Biochemist: The site on this DUF5615 domain-containing protein from Mesorhizobium mixes exposed hydrophobic loop residues with acids and bases. How does an antibody Fv cover the greasy parts without stranding the charges?

The target is: MLKLMLDENISPALNKPLWEMQVDTTSTRDRNMLKAGDHEVWKVAQDEDRSVVTINYGDFERLARLTPRHAGLVIIPSGRGRDGQLKLIQSVVESVRAENAVLPSFRGRVFKISEDGTISVEQTPDPQAARVALRVVS

The starting Fv is: VH: EVQLQQSGAELVKPGASVKLSCKASGYDITFLIIYWVKQRPGQGPEWIGEIQSKRGTTKFNEKFKSKATLTVDKSSSTAYIQLSSLTSEDSAVYYCSSTPFLRGPGFSGPYWGQGTTLTVSS VL: DVVMTQTPKFLLVSAGDRVTITCKASQSVNDRLAWYQQKPGQSPKLLIYYADRRYTGVPDRFTGSGYGTDFTFTISAVQAEDLAVYFCQQLNSYPSTFGGGTKLEIK

Predicted complex (target, then binder):
Amino acid sequence: MLKLMLDENISPALNKPLWEMQVDTTSTRDRNMLKAGDHEVWKVAQDEDRSVVTINYGDFERLARLTPRHAGLVIIPSGRGRDGQLKLIQSVVESVRAENAVLPSFRGRVFKISEDGTISVEQTPDPQAARVALRVVS
Amino acid sequence: EVQLQQSGAELVKPGASVKLSCKASGYDITFLIIYWVKQRPGQGPEWIGEIQSKRGTTKFNEKFKSKATLTVDKSSSTAYIQLSSLTSEDSAVYYCSSTPFLRGPGFSGPYWGQGTTLTVSS
Amino acid sequence: DVVMTQTPKFLLVSAGDRVTITCKASQSVNDRLAWYQQKPGQSPKLLIYYADRRYTGVPDRFTGSGYGTDFTFTISAVQAEDLAVYFCQQLNSYPSTFGGGTKLEIK
Repeated sequence: MLKLMLDENISPALNKPLWEMQVDTTSTRDRNMLKAGDHEVWKVAQDEDRSVVTINYGDFERLARLTPRHAGLVIIPSGRGRDGQLKLIQSVVESVRAENAVLPSFRGRVFKISEDGTISVEQTPDPQAARVALRVVS
Repeated sequence: EVQLQQSGAELVKPGASVKLSCKASGYDITFLIIYWVKQRPGQGPEWIGEIQSKRGTTKFNEKFKSKATLTVDKSSSTAYIQLSSLTSEDSAVYYCSSTPFLRGPGFSGPYWGQGTTLTVSS
Repeated sequence: DVVMTQTPKFLLVSAGDRVTITCKASQSVNDRLAWYQQKPGQSPKLLIYYADRRYTGVPDRFTGSGYGTDFTFTISAVQAEDLAVYFCQQLNSYPSTFGGGTKLEIK
């Protein structure tokens, strides 16, 4: 089940059309977190298994690198209105649903959408898996 | 609240076709993706395929693409699997399942029907 | 297709024993692995998702771990009501595939 946390620069008017696509969406505005730092927003999102959607890199990309198996991060271009933001978010939702519709997921990945709409994906490494393999050898 | 009620056991002869049903209640079926699983005793379950109820679009495990046909009747809130050219290898329990959109923290989890036993016998 | 190899096929244990079941995937499925319990005559019940997350209402004695290809499911102290078949399902790669199952019986 896909769940999103929209950062302050993403229109909260996207909640309803995303709900109609079966995406459980909330925002920092809905949560009275407009003054909250990125680490606090990140913590709430992880606790609720929500992917963060943001325009700006801020600390979210660093937090993702430090959080193995995080709930996902989606970075979209700035300078878009409500409908432009919706189209970009819809495209990334459709991409993960195409992978497996039973349990689609952003987990453990950072999705960056370029100005032309191209989606690039980076898998966040899980260092625990690598350490377990080394300990077995020794 | 969401329930998937499956049709009763079927006994059919080899070479026939059968149509099994899965009725959704407590949730609008047009917002569901219904998937089907075959489970034979002593073997692991097998994912057959799925149907997006709103548009009728399907995806299949290639193993079952020529064996199974998936449909939905929106007016009766019922999904169907039709199995053709039946052999004894098709004898199994068939489950429908879906993960409805439920708002809240965490994963809402799949709902499973109770299963339909199909016996193909000479 | 991703092949899920589940071991053991059968366990006979005493109440209070620790049970360990493994699933090994033929290629990485990241953390997209679920564990199910299926009691006799019932449909499957979800216990664990994303490899190590307990589903709502699942008792603490059920745990999962792993990432990539090697996954472990543990019952820390088996109870009589845990008599069931247990199986994993990978949800990373199309088509989704299941382990062969482990039948757990209690003396």

Structural biologist: Every structure and binding outcome here is a computed prediction, and none is measured. Numbering runs sequentially along each chain, without an antibody scheme.

Biochemist: I need a binder at least as good as the start. Does heavy-chain Gly104→Tyr with Gly106→Asn clear that bar?

Structural biologist: No, it is predicted to fall far short. Both CDR-H3 glycines hydrogen-bond through their backbones to target Lys3, and Gly104 also to target Asp24. The mutant has no reliable placement. These side chains may crowd or reshape the loop, but I cannot separate their effects.

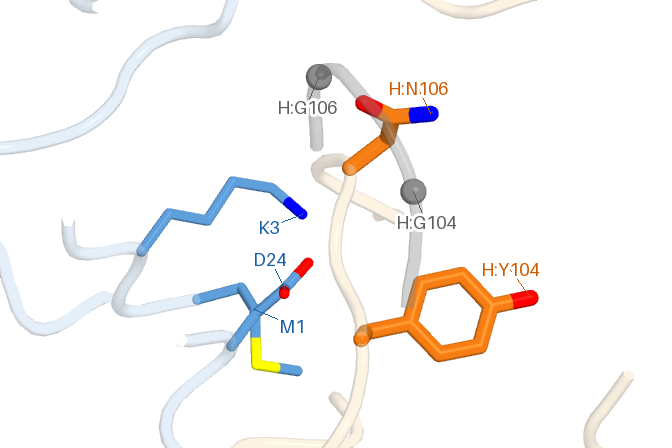
Heavy-chain Gly104→Tyr and Gly106→Asn are laid onto the earlier pose, with old residues gray, new ones orange, and target Met1, Lys3 and Asp24 blue. In every panel, a dashed line is a polar contact in that particular model; the text counts only contacts that most of the models share.

Biochemist: What is the expected outcome of light-chain Tyr50→Thr with Tyr94→Glu?

Structural biologist: Probably much weaker binding. Light-chain Tyr50 rests against target Leu103, Ser105 and Arg107, while Tyr94 only grazes target Glu99 and Asn100. No convincing complex emerges. Threonine may be too small to replace the ring, and glutamate may repel target Glu99.

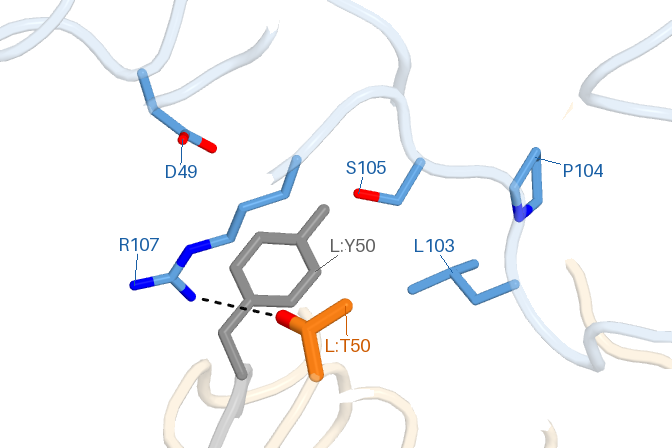
Light-chain Tyr50→Thr is shown with target Leu103, Ser105 and Arg107.

Biochemist: Would heavy-chain Pro100→Ile, Arg103→Phe and Gly104→Glu make the binder better?

Structural biologist: Probably not; the prediction is far worse, with no dependable pose. Heavy-chain Pro100 only brushes target Met1, but Arg103 lies against target Trp19 and forms a salt bridge with target Asp24. Removing that positive charge while putting an acid where glycine bonded to the same aspartate plausibly creates repulsion.

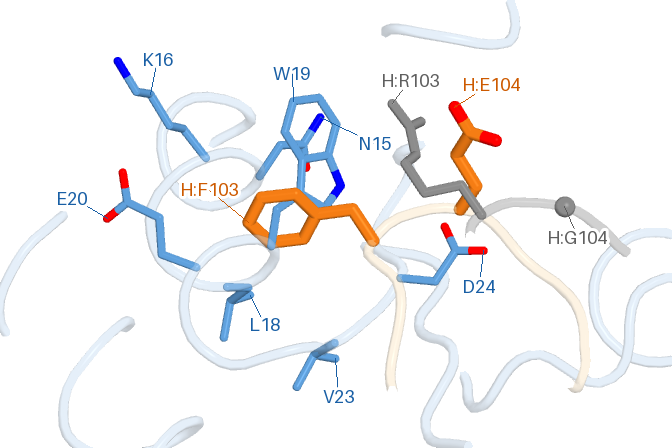
Heavy-chain Arg103→Phe and Gly104→Glu are laid onto the earlier pose near target Trp19, Glu20 and Asp24.

Biochemist: Does heavy-chain Phe101→Leu alone at least match the start?

Structural biologist: No, its predicted binding falls short. The ring contacts target Met1, Gln22, Val23 and Asp24, and with leucine the placement becomes uncertain. Hydrophobicity alone seems insufficient; the broad, flat face may matter.

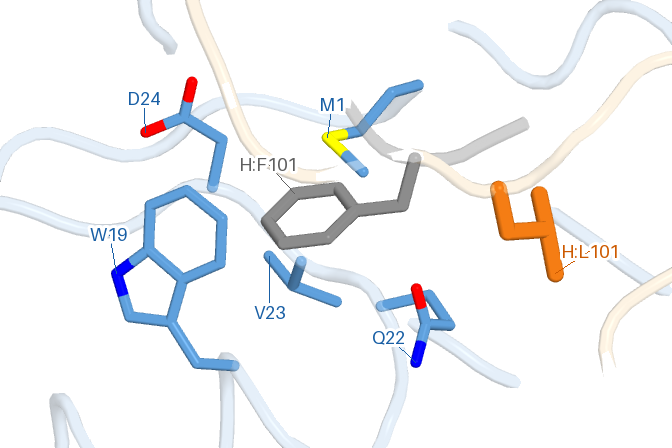
Heavy-chain Phe101→Leu is shown with target Met1, Gln22, Val23 and Asp24.

Biochemist: What should I expect from heavy-chain Gln52→Asn with Gly104→Asn?

Structural biologist: Improved predicted binding, making this the best design so far. Heavy-chain Asn52 hydrogen-bonds to target Gln22, where glutamine had no lasting partner, while Asn104 gives up glycine's backbone bonds.

The pose also shifts. Heavy-chain Phe31 meets target Trp19, and heavy-chain Lys54 and Lys59 bond to the target's Glu20 backbone and Asn100, respectively. Heavy-chain Tyr35, Gly106 and Phe107 lose their holds on target Val102, Lys3 and Leu103. The gain may reflect this whole rearrangement, and both mutations carry forward.

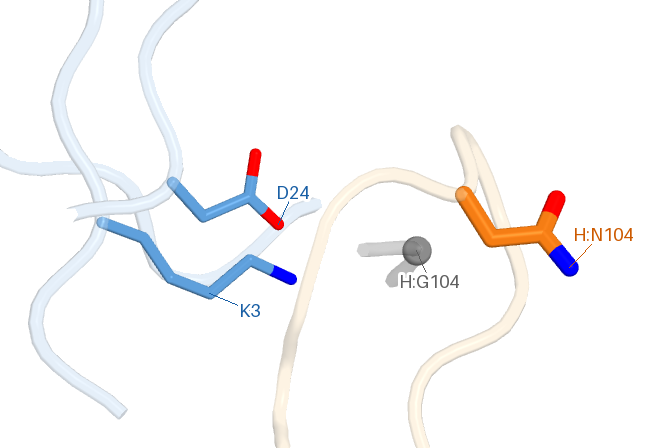
Heavy-chain Gly104→Asn is shown with target Lys3 and Asp24.

Biochemist: Would light-chain Asp31→Leu improve that design?

Structural biologist: Probably not; it is modelled as far worse. The CDR-L1 aspartate forms a salt bridge with target Arg107, which leucine cannot do, and the mutant finds no trustworthy pose. In this background, the charge pair seems to help hold the Fv in place.

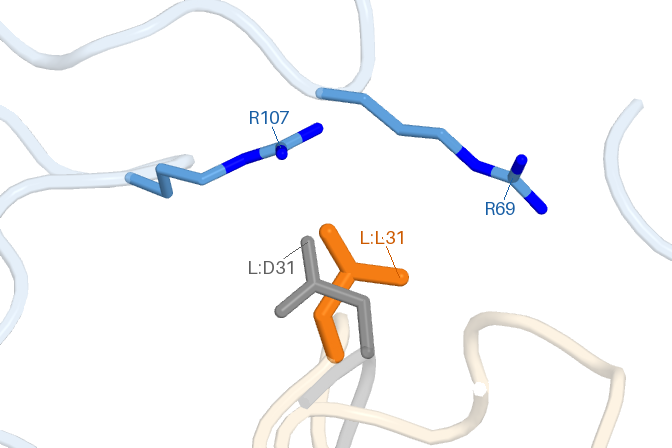
Light-chain Asp31→Leu is shown with target Arg69 and Arg107.

Biochemist: Is heavy-chain Arg55→Thr at least as good as the best design so far?

Structural biologist: Yes, it roughly matches it in prediction. Neither residue at this CDR-H2 position consistently reaches the target. Heavy-chain Pro105 loses contact with target Arg31, and heavy-chain Ser108 its bond to target Lys3, without evident cost. The mutation is not kept.

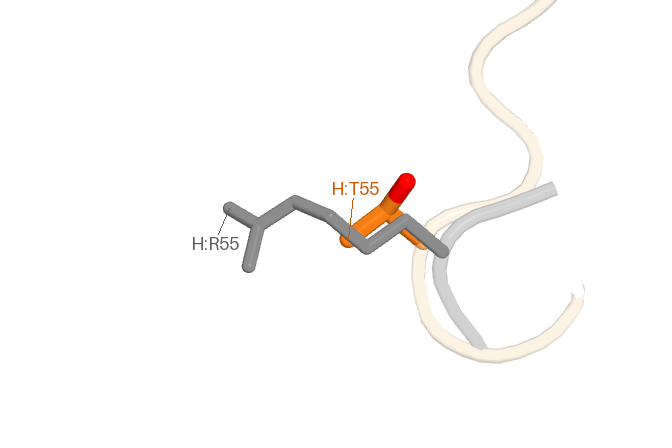
Heavy-chain Arg55→Thr is shown with no target residue close enough to draw.

Biochemist: What is expected of heavy-chain Pro100→Gly and Phe107→Leu with light-chain Asp31→Leu?

Structural biologist: Binding is expected to drop sharply, and the pose is unresolved. Heavy-chain Pro100 only skims target Met1, and Phe107 now has no stable contact. The obvious loss is again the bridge to target Arg107, though CDR-H3 may also change shape.

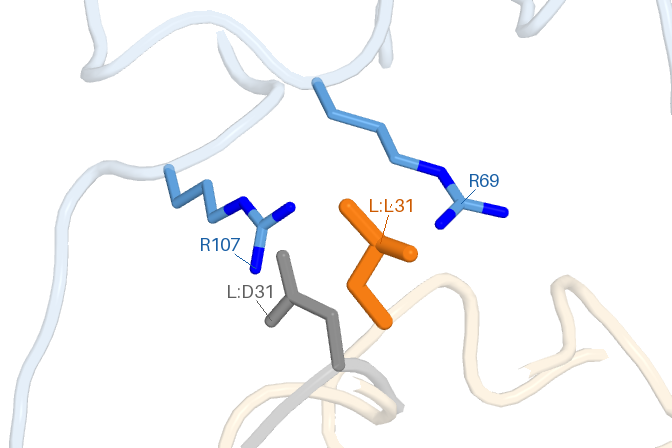
Light-chain Asp31→Leu appears beside target Arg69 and Arg107.

Biochemist: Would heavy-chain Asn52→Leu with light-chain Arg32→Leu and Ser93→Tyr help?

Structural biologist: Probably not; it computes as far worse, without a credible complex. Heavy-chain Asn52 bonds to target Gln22. Light-chain Arg32 touches target Ala101 and Leu103 and bonds to the latter's backbone, while light-chain Ser93 hardly reaches target Val102. Leucine side chains cannot supply those hydrogen bonds, which may explain the decline.

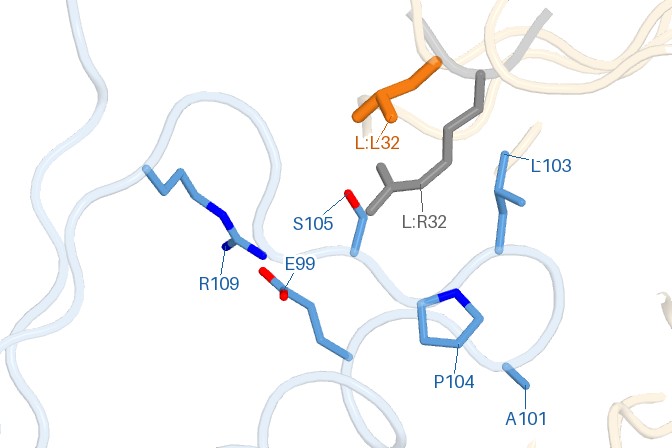
Light-chain Arg32→Leu is shown with target Glu99, Ala101, Leu103 and Arg109.

Biochemist: Does heavy-chain Pro100→Gly with light-chain Asp31→Leu hold level with the best design so far?

Structural biologist: No, it is predicted to fall far below, again with uncertain placement. Retaining heavy-chain Phe107 apparently does not make up for losing the bridge to target Arg107.

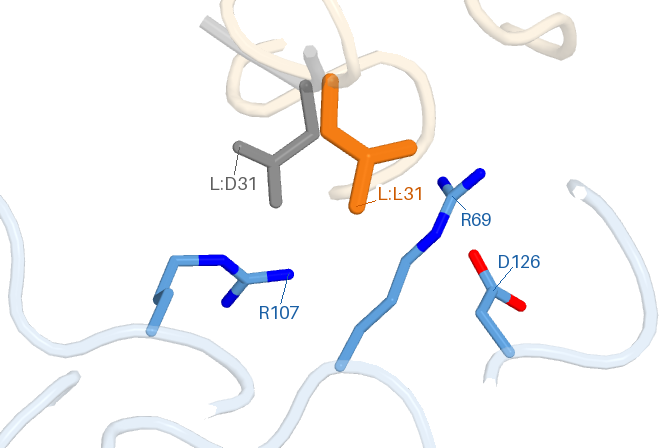
Light-chain Asp31→Leu is laid onto the earlier pose near target Arg69, Arg107 and Asp126.

Biochemist: What is the likely outcome of heavy-chain Gly106→Pro with light-chain Arg53→Phe?

Structural biologist: Greatly diminished predicted binding, with no settled pose. Although near target Arg107, light-chain Arg53 forms a salt bridge with target Asp49 and bonds to the target's Gln46 backbone. Phenylalanine can do neither. Heavy-chain Gly106 scarcely meets target Glu48, but proline could distort its loop.

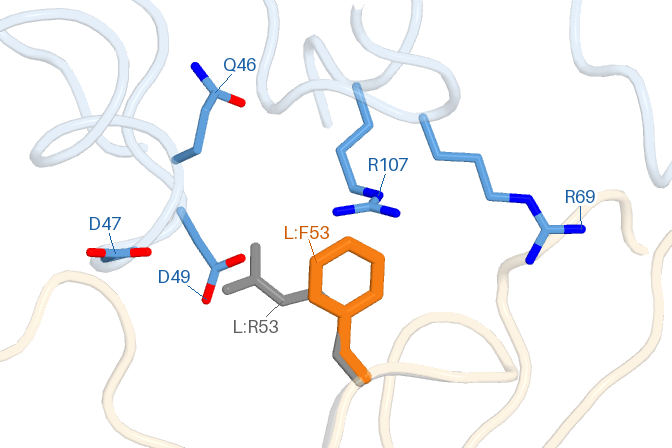
Light-chain Arg53→Phe is laid onto the earlier pose near target Gln46, Asp49 and Arg107.

Biochemist: Would heavy-chain Pro100→Gly, Phe107→Leu and Pro110→Leu make a better binder?

Structural biologist: Probably, yes; the prediction improves, and all three carry forward. The contacts explain little. In the heavy chain, position 100 still grazes target Met1, Leu107 now brushes target Lys3 and Asp49, position 110 still lacks a steady partner, and Lys54 gains contact with target Gln22. Replacing the prolines may let CDR-H3 settle more comfortably.

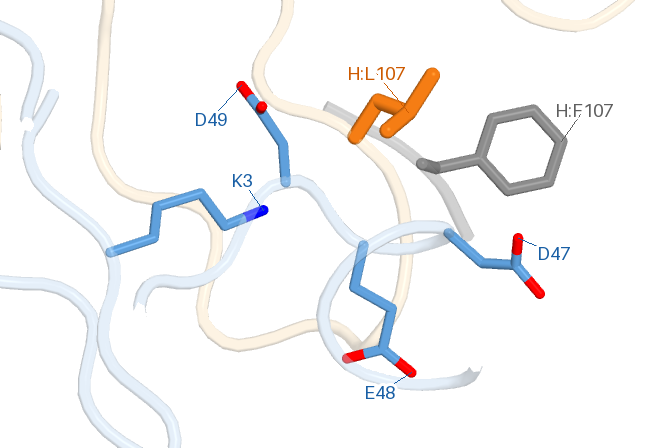
Heavy-chain Phe107→Leu is shown near target Lys3, Glu48 and Asp49, with the old binder laid onto the new pose.

Biochemist: Do heavy-chain Gly100→Ser and Ser108→Asn with light-chain Ser93→Tyr clear that new bar?

Structural biologist: No, the mutant is predicted to fall short. Heavy-chain position 108 trades faint contact with target Met1 and Lys3 for a hydrogen bond to target Asp49, and light-chain Arg32 gains one to the target's Ser105 backbone. The other mutated positions stay marginal, so the contacts do not explain the decline.

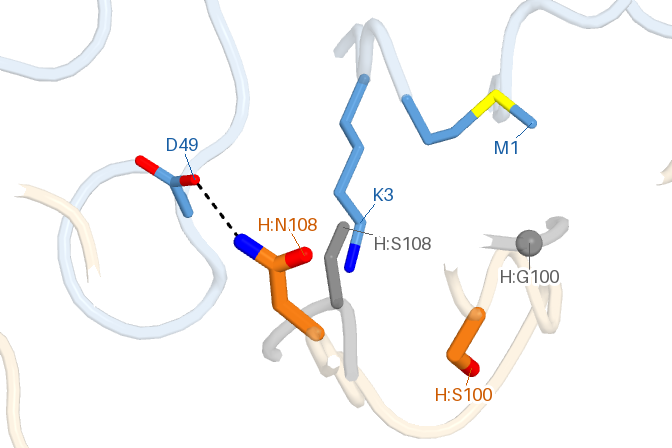
Heavy-chain Ser108→Asn and Gly100→Ser are shown with target Met1, Lys3 and Asp49.

Biochemist: What do you expect from heavy-chain Leu32→Ser with light-chain Leu91→Ile?

Structural biologist: Diminished binding, by prediction. Light-chain Leu91 nestles against target Val102 and Leu103 and pairs with their backbones; isoleucine holds only Leu103, perhaps because it branches nearer the backbone. Heavy-chain Ser32 turns a glancing contact with target Gln22 into a backbone hydrogen bond, but heavy-chain Lys54 leaves that residue. Light-chain Arg32 also loses its bond to target Leu103. Either mutation could be responsible.

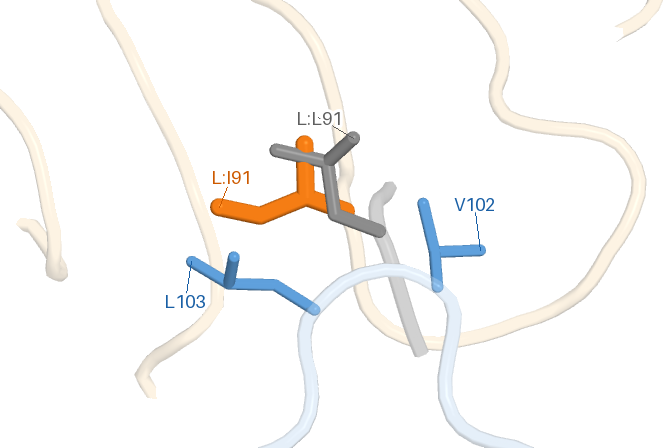
Light-chain Leu91→Ile is shown with target Val102 and Leu103.

Biochemist: Would light-chain Asp31→Leu improve the best design so far?

Structural biologist: Probably, yes; predicted binding improves, and the mutation is kept. Leucine gives up the salt bridge and lies against target Arg69 and Arg107, plausibly along their hydrocarbon stems. Light-chain Arg32 gains a salt bridge with target Glu99, while light-chain Tyr67 leaves target Arg69.

This design differs only by heavy-chain Pro110→Leu from the much poorer triple mutant containing light-chain Leu31. That heavy-chain mutation therefore seems to make the exchange workable, perhaps indirectly through loop shape.

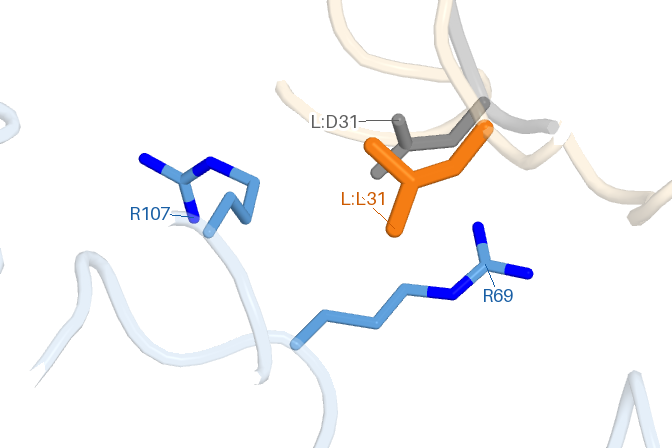
Light-chain Asp31→Leu is drawn with target Arg69 and Arg107.

Biochemist: Does heavy-chain Ser108→Trp with light-chain Arg32→Gln and Tyr50→Leu at least match that?

Structural biologist: No, it is predicted to fall far short. Tryptophan reaches target Leu103 but abandons serine's hydrogen bond to target Asp49. Glutamine keeps the bond to the target's Leu103 backbone but loses target Glu99 and Ala101. Leucine holds target Arg107 without covering Leu103 and Ser105. Light-chain Tyr49 and Asn92 also lose hydrogen bonds, and new light-chain contacts with target Arg107 apparently cannot compensate.

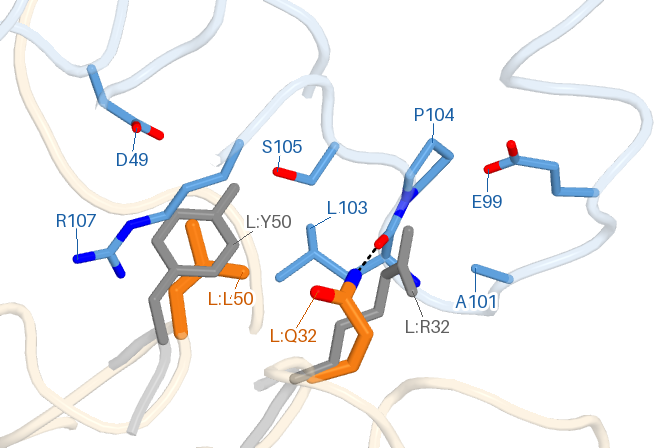
Light-chain Tyr50→Leu and Arg32→Gln are shown with target Glu99, Leu103, Ser105 and Arg107.

Biochemist: Which design is best overall?

Structural biologist: The one with heavy-chain Gln52→Asn, Pro100→Gly, Gly104→Asn, Phe107→Leu and Pro110→Leu, plus light-chain Asp31→Leu. It is predicted to bind far better than the start, with a confidently modelled interface.

Its sequence is: VH: EVQLQQSGAELVKPGASVKLSCKASGYDITFLIIYWVKQRPGQGPEWIGEINSKRGTTKFNEKFKSKATLTVDKSSSTAYIQLSSLTSEDSAVYYCSSTGFLRNPGLSGLYWGQGTTLTVSS VL: DVVMTQTPKFLLVSAGDRVTITCKASQSVNLRLAWYQQKPGQSPKLLIYYADRRYTGVPDRFTGSGYGTDFTFTISAVQAEDLAVYFCQQLNSYPSTFGGGTKLEIK

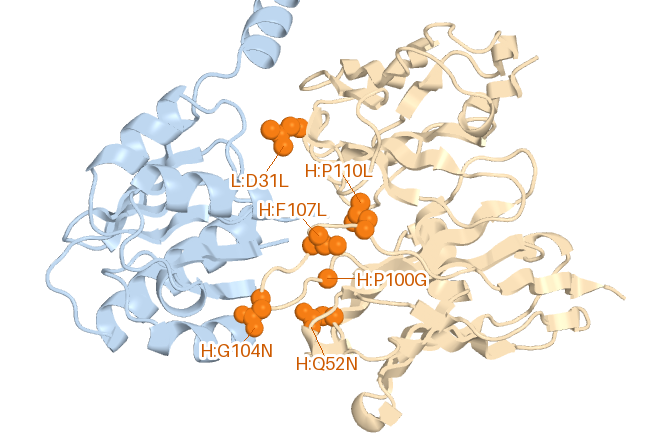
The final complex shows the target in pale blue and the binder in pale orange, with side chains that differ from the start as orange spheres.

Biochemist: So what does this target want from a binder?

Structural biologist: The predictions favor hydrophobic cover for target Val102 and Leu103, supplied by light-chain Leu91, Tyr50 and Tyr94, with backbone pairing from light-chain Leu91 and Asn92. Around that, they favor complementary charges: light-chain Arg32, Asp52 and Arg53 opposite target Glu99, Arg69 and Asp49, respectively. On the heavy chain, aromatic Phe31 and Phe101 and the long Arg103 cover the target's Trp19 to Asp24 stretch, while small, polar Asn52 and Ser108 bond to target Gln22 and Asp49.

They disfavor shrinking heavy-chain Phe101. Shrinking light-chain Tyr50, removing those light-chain arginines, or putting tyrosine or glutamate at heavy-chain position 104 also looks risky, though that evidence comes from combined mutations. Leucine at light-chain position 31 is favored only alongside the revised CDR-H3 that includes heavy-chain Leu110; in the other backgrounds tried, the predictions favor aspartate.